The target was a STAS/SEC14 domain-containing protein from Colwellia.

Target sequence: MTIEHGDNTIILKENIIHITLKGSFNEYGAEEVSQKTSAIIKSLNQSKFLIFVDLSNLDGATPDAFNISNKFNEWLNGQNMVAKAIVITSQVIKSIDQQWVPSKAVQNIEYFDNEDDALVWLNKQI

Starting minibinder sequence: NFLNDDEYVEALLFIFRASFPGEGEEELIAKAKRTLKIIKEIAARYKSEDEAEEVLAEFREADPKLGEEILGDPEKREMLANIVRLLILQNN

Modelled complex:
């Protein structure tokens, strides 16, 4: 099944997984992000890691995409993630993300309006 | 925690852009504004978040076409129910 589902870039740089999401995501786009990210985490063989997420160009997400994100984050809560920094420029979208992905509530997670502050904070968490 | 009208429209629009692919931005904005107008007016008459389903039922009656478009999909229905719950909460 081929459906337009947003763009992702997911790269491991040292111990930080860098995720950039652009456009609008449905469940297929969210599943692709989850699968790529989980594959990288599994390749770390239980080593500690950090996650940086840039959502500043995220335009939309379906309710199904949020459900997939929540299931992924439930799984993530059992992994060795030390901290996650999220770049997001909309307080409304931040509120939706927090409300619809409740599995993030137990994470060491912080929100920023720019990449530089997010990475500074993230590197202090090691 | 409390949103103004523009922020509610932004929230609805964020979901609608992904949920109604192929609709133009002006159509999606109009859909978001009309949805908010209807549910906000109805929700003002309710006092408990437990009454969100009653608001959704009245929404479907007020605009059956838009109601079916949103409430005919369980995930879109739950999204709108959550917005309704927030509207009731901030009114009370």
């Amino acid at each position: 099944m081929t459906i337009e589902h947003g763009d992702n870039t997911i790269i491991l740089k040292e111990n930080i997984i860098h995720i950039t999401l652009k456009g609008s995501f449905n469940e297929y786009g969210a599943e692709e992000v989850s699968q790529k990210t989980s594959a990288i985490i599994k390749s770390l063989n239980q080593s500690k890691f950090l996650i940086f997420v840039d959502l500043s160009n995220l335009d939309g997400a379906t309710p199904d995409a949020f459900n997939i994100s929540n299931k992924f984050n439930e799984w993530l809560n059992g992994q060795n993630m030390v901290a996650k920094a999220i770049v997001i420029t909309s307080q409304v979208i931040k509120s939706i993300d927090q409300q619809w992905v409740p599995s993030k509530a137990v994470q060491n997670i912080e929100y920023f309006d720019n990449e530089d502050d997010a990475l500074v904070w993230l590197n202090k968490q090691i | 925690n409390f949103l103004n009208d523009d922020e509610y429209v932004e929230a609805l629009l964020f979901i609608f852009r992904a949920s109604f692919p192929g609709e133009g931005e002006e159509e999606l904005i109009a859909k978001a504004k009309r949805t908010l107008k209807i549910i906000k007016e109805i929700a003002a008459r309710y006092k408990s978040e437990d009454e969100a389903e009653e608001v959704l039922a009245e929404f479907r009656e007020a605009d059956p076409k838009l109601g079916e478009e949103i409430l005919g999909d369980p995930e879109k229905r739950e999204m709108l129910a959550n917005i309704v719950r927030l509207l009731i909460l901030q009114n009370n």

All structures and binding outcomes described here were computed, and none was measured.

The first trial made the mutation M79F in binder helix 5, where methionine lay against the target's W100. With M79F in place, the binder was predicted to outbind the starting design. Phenylalanine kept the same partner, while the binder's I15 lost touch with it. A rigid aromatic ring probably suited the tryptophan better than a flexible chain did. This variant became the template, the best design so far and the basis for further mutation.

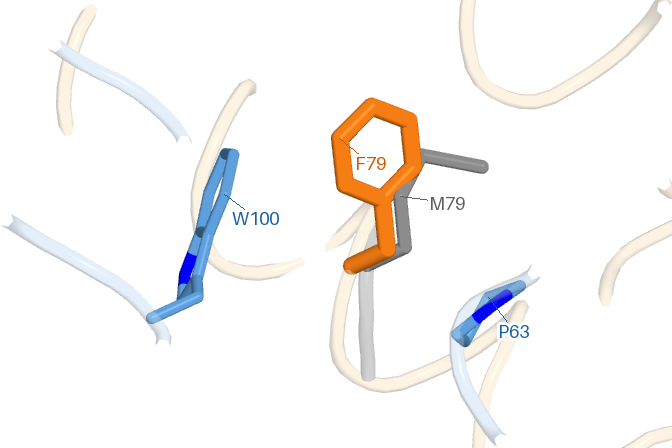
M79F beside the target's P63 and W100, with the old side chain in gray, the new one in orange and target residues in blue. The close-ups each come from a single predicted structure, whose polar contacts are dashed; only those that persist from model to model count as bonds in the text.

E75G removed a helix 5 glutamate that rested on the target's P63 and D64, close to the latter's negative charge. Against the target, the E75G form performed far better than the template in the predictions. Glycine only grazed the target's P63 and W100, and the binder's N82 eased away from W100, so the gain probably came from relieving charge repulsion. E75G joined the template.

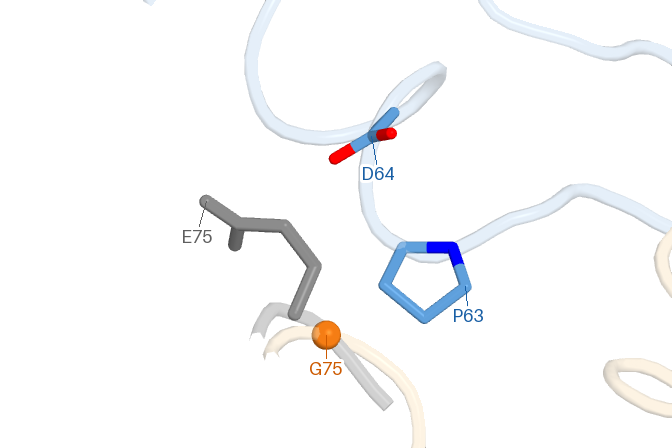
E75G beside the target's P63 and D64.

E10K/K76R changed a helix 1 glutamate that hydrogen-bonded to the target's S90 and touched V92, along with a helix 5 lysine lying on the target's P63. Once both were in the sequence, predicted affinity was lower, and the pair was dropped. The new residues kept their packing partners, but the hydrogen bond disappeared. That loss was a plausible cause, although neither mutation was tested alone.

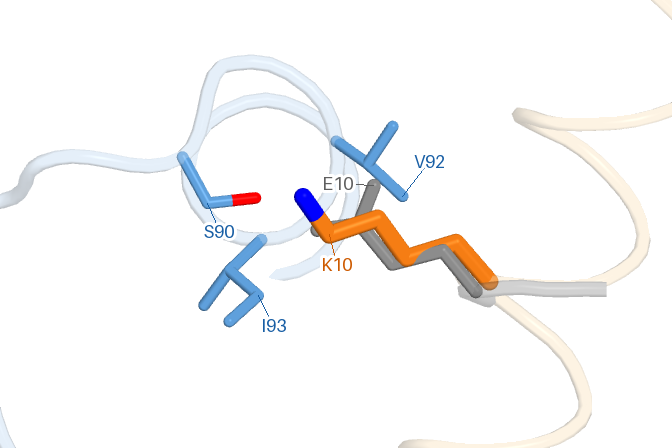
E10K near the target's S90, V92 and I93.

A18D/F79A altered a helix 1 alanine set against the target's G60, A61 and T62, and the phenylalanine on the target's W100. With both in place, the binder was expected to fall far short of the template, which stood. No reliable bound arrangement emerged. Pressing a charge against the loop and stripping a ring from the tryptophan could each have contributed.

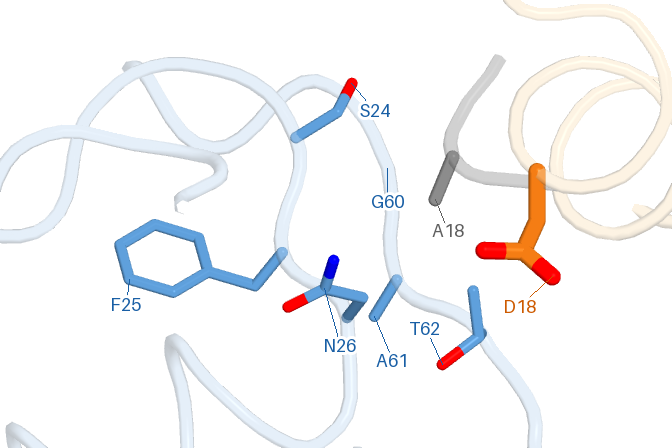
A18D, laid onto the earlier design's pose, near the target's S24, F25, N26, G60, A61 and T62.

I15Y enlarged a helix 1 isoleucine that touched the target's P63. The modelled I15Y form performed far worse than the template and was set aside. Tyrosine still met P63, but the binder's K76 lost that contact, while its F14 gained one with the target's I96. These shifts hardly explained so large a penalty, though the ring may have been too bulky.

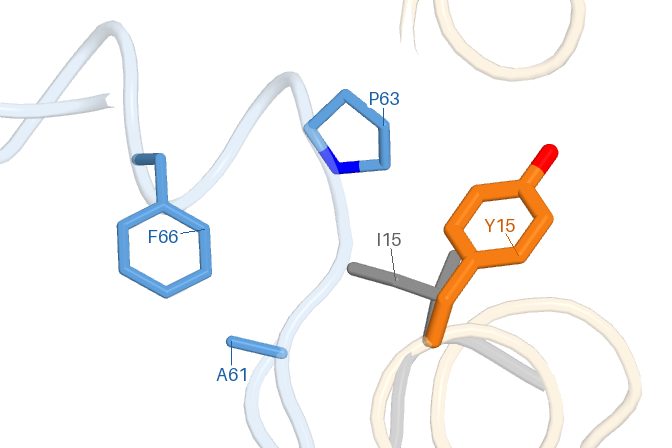
I15Y beside the target's A61, P63 and F66.

I15V shortened the same isoleucine on the target's P63. Once valine was in the sequence, computed affinity was about unchanged, and the template kept isoleucine. Valine preserved the proline contact, suggesting that a compact, branched hydrophobic side chain was sufficient.

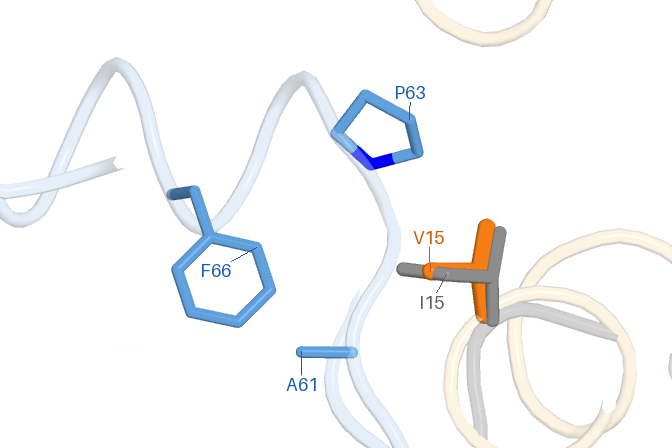
I15V beside the target's A61, P63 and F66.

E10W replaced the glutamate that bonded to the target's S90 and leaned on V92. With E10W in place, the binder was predicted to underperform the template by a wide margin, so glutamate stayed. Tryptophan touched the target's V92 and I93 without the hydrogen bond, and binder residues F14, R17 and A18 lost contact with the target's I93, D59 and G60, respectively. The large ring seemed to unseat its neighbours along helix 1.

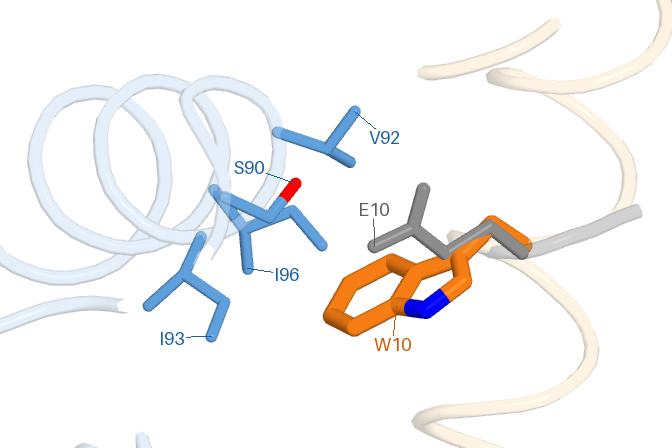
E10W near the target's S90, V92, I93 and I96.

S19H changed a helix 1 serine that only brushed the target's T62 and P63. In the predictions, the S19H form performed far worse than the template and was discarded. Histidine pressed more fully on both residues, but the binder's A18 parted from the target's G60, and its K76 from P63. The added bulk probably propped the surfaces apart nearby.

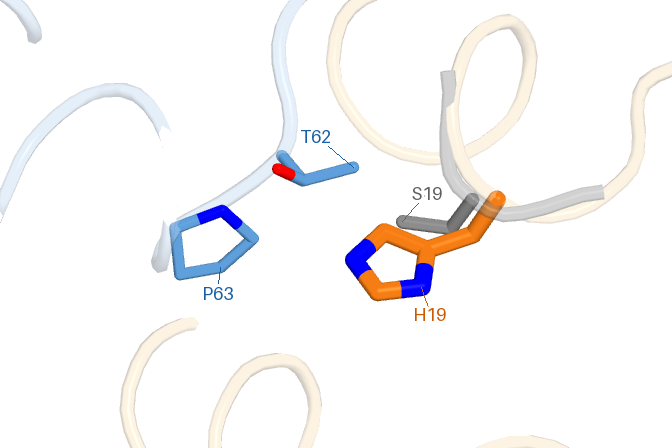
S19H beside the target's T62 and P63.

N82Y replaced a helix 5 asparagine in marginal contact with the target's Q99 and W100. Once N82Y was in the sequence, expected affinity was essentially the same, and the mutation was not adopted. Tyrosine settled against both residues, so closer contact here was evidently not enough in itself.

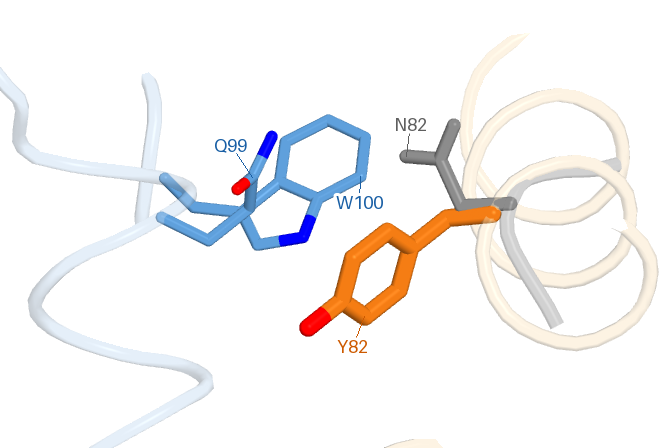
N82Y beside the target's Q99 and W100.

L3F/N82W changed that same asparagine together with a binder loop leucine that had no lasting target contact. With the pair in place, the binder was predicted to outbind the template. F3 reached the target's V92 and S95, while W82 lay against its I96, Q99 and W100. The rings plausibly covered more of this largely hydrophobic helical face, though their separate contributions were unknown. Both entered the template.

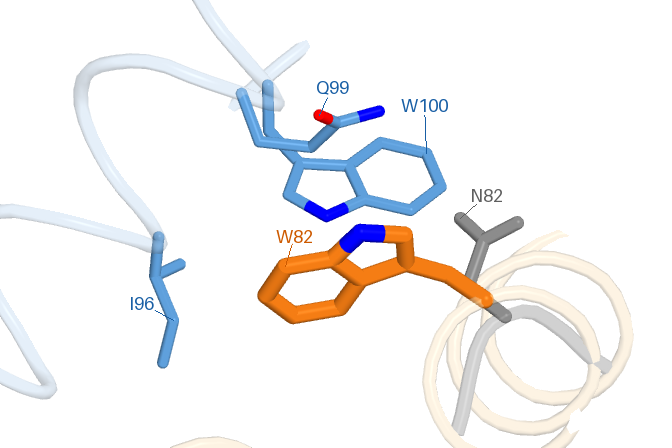
N82W beside the target's I96, Q99 and W100.

E10K/A18S altered the glutamate at the target's S90 and V92 and the alanine now resting on its A61 and T62. The modelled E10K/A18S form performed worse than the template and was not kept. This time lysine retained both the S90 hydrogen bond and the V92 contact. Serine kept alanine's partners and added hydrogen bonds to the target backbone at F25, G60 and A61. The contacts did not explain the decline; charge reversal or the cost of burying a hydroxyl might have been responsible.

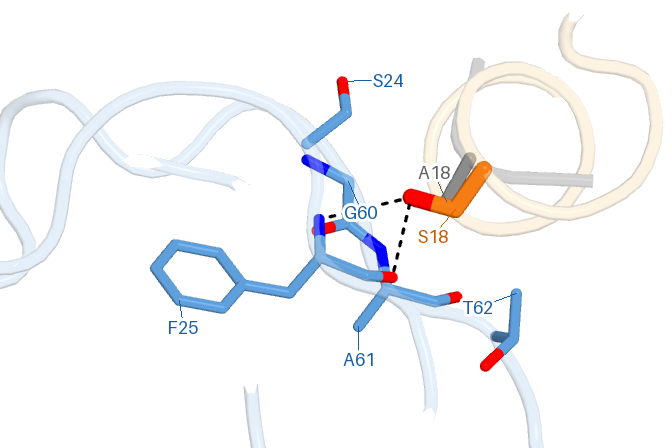
A18S near the target's S24, F25, G60, A61 and T62.

E10N/F14S changed the same glutamate and a helix 1 phenylalanine. The latter nestled among the target's L58, D59, G60, A61, F66, I93 and I96, with a backbone-to-backbone hydrogen bond to A61. Once both mutations were in the sequence, predicted affinity was far lower, and the template stood. The binder could not be placed on the target with confidence. Loss of the ring was the likelier cause, but this trial could not separate the two changes.

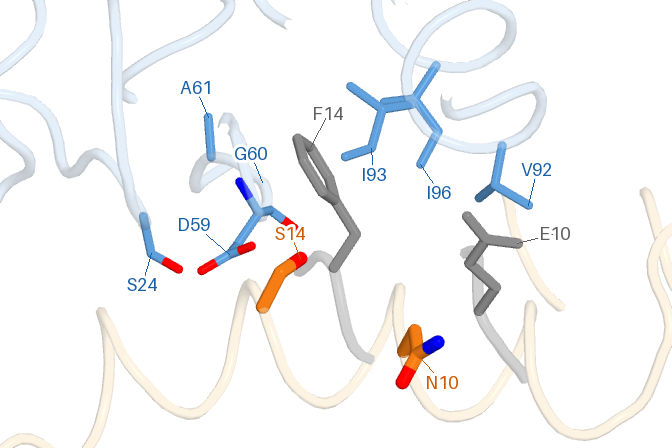
E10N/F14S with the target's S24, D59, G60, A61, V92, I93 and I96.

A18L enlarged the alanine lying on the target's A61 and T62. With A18L in place, the binder was expected to underperform the template, so alanine remained. Leucine kept T62 and reached the target's S24, F25 and N26, but left A61. The binder's R17 and K76 also stopped packing against the target's D59 and P63, respectively. The longer side chain apparently spoiled a close fit to the loop.

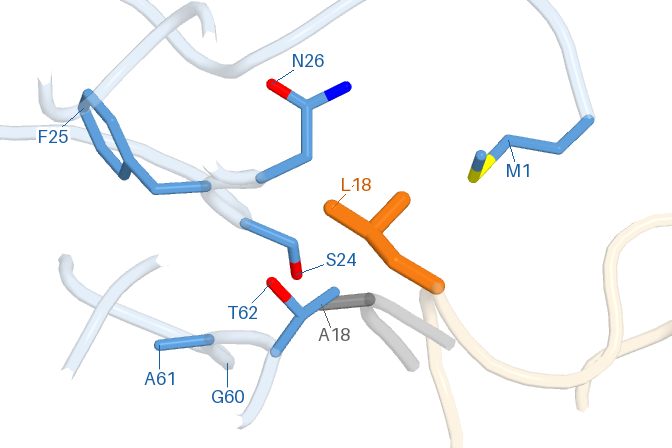
A18L near the target's S24, F25, N26, G60, A61 and T62.

L89K replaced a helix 5 leucine that made no persistent contact with the target. The L89K form was computed to perform on a par with the template and was not carried forward. Lysine likewise found no partner, presumably because the position lay outside the interface.

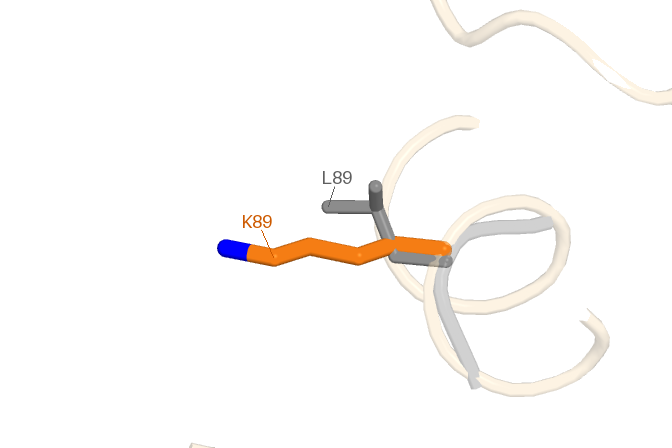
L89K, with no target residue close enough to be drawn.

F14A removed the ring seated between the target's L58–A61 loop and its F66, I93 and I96. Once F14A was in the sequence, predicted affinity was lower, and the template kept phenylalanine. Alanine preserved the backbone hydrogen bond to A61 but none of the packing, and the binder's F3 lost the target's V92. The backbone bond apparently could not make up for a vacated hydrophobic pocket.

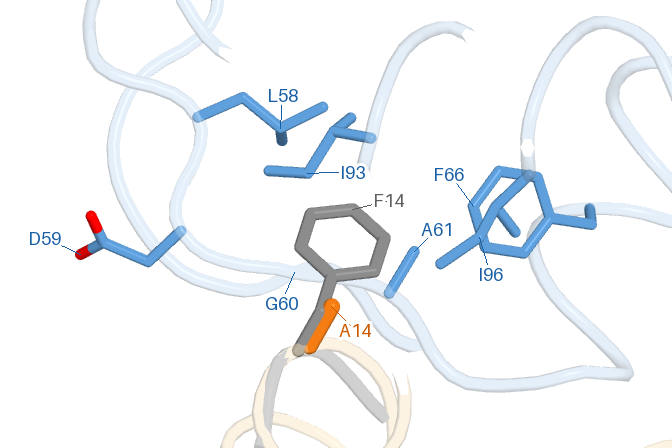
F14A among the target's L58, D59, G60, A61, F66, I93 and I96.

F14Q put glutamine in place of the same ring, amid the same target residues. With F14Q in place, the binder was predicted to fall far below the template, and the mutation was rejected. No dependable complex was obtained from which to read contacts. A polar amide was probably harder to accommodate in this nonpolar site than alanine's methyl group, a reading consistent with the earlier serine variant.

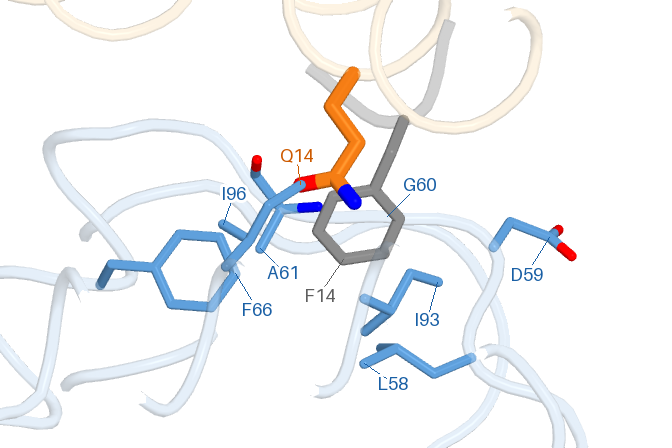
F14Q with the target's L58, D59, G60, A61, F66, I93 and I96.

Q90H exchanged a binder glutamine in helix 5 that had no regular partner on the target. The modelled Q90H form performed about as well as the template, which was left unchanged. Histidine also stayed clear of the target, which probably accounted for the lack of effect.

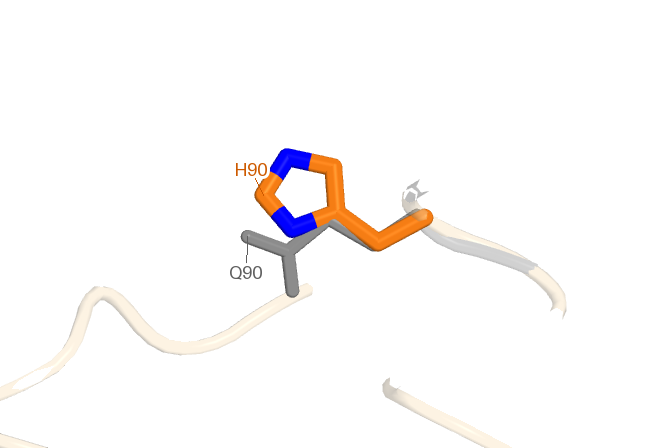
Q90H, with no target residue close enough to be drawn.

E78R/F79L changed adjacent helix 5 residues that both touched the target's W100, the phenylalanine now also reaching its I96. Once the pair was in the sequence, computed affinity was far lower, and neither mutation was kept. Both new residues still met W100, but leucine missed I96, and the binder's F3 and K76 lost the target's S95 and P63, respectively. Loss of the aromatic ring fitted the other results at position 79, although the charge reversal could also have mattered.

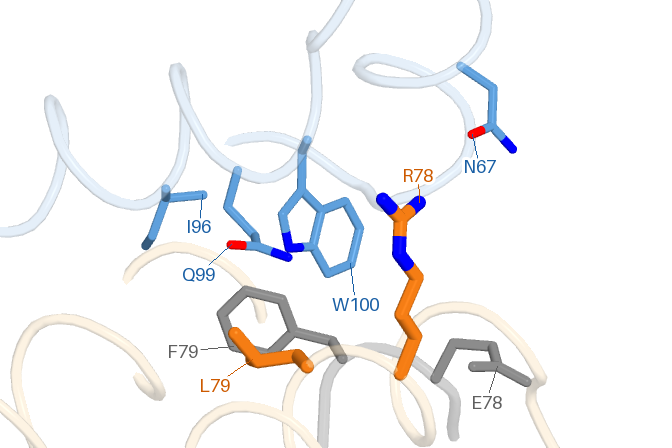
E78R/F79L near the target's N67, I96, Q99 and W100.

The best design overall carried L3F/E75G/M79F/N82W. Its interface was modelled with confidence, and it was predicted to bind far better than the starting design.

Final sequence: NFFNDDEYVEALLFIFRASFPGEGEEELIAKAKRTLKIIKEIAARYKSEDEAEEVLAEFREADPKLGEEILGDPGKREFLAWIVRLLILQNN

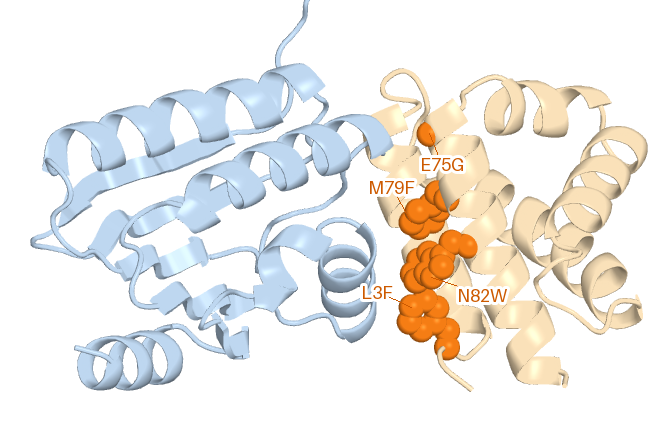
The whole final complex, with the target in pale blue, the binder in pale orange and side chains that differ from the start as orange spheres.

Taken together, the predictions favored a binder anchored by F14 between the target's L58–A61 loop and its F66, I93 and I96. Around that anchor they favored a close-fitting helix 1, with glutamate at 10 bonding to the target's S90, isoleucine or valine at 15 against its P63, alanine at 18 and a small residue at 19. The binder's E7 on the target's V92 and its R17 on the target's D59 also belonged to the interface but were never varied. Along the target helix from V92 to W100, the favored side chains were aromatic: phenylalanine at binder position 79, and F3 with W82 as a pair. At binder position 75, glycine was much preferred to an acid beside the target's D64, while the changes at 89 and 90 made little difference. The predictions argued against small or polar replacements at 14 and bulky residues at 10, 15, 18 or 19, even where they added contacts. On the evidence of paired mutations only, they also argued against lysine at 10, polar residues at 18 and alanine or leucine at 79.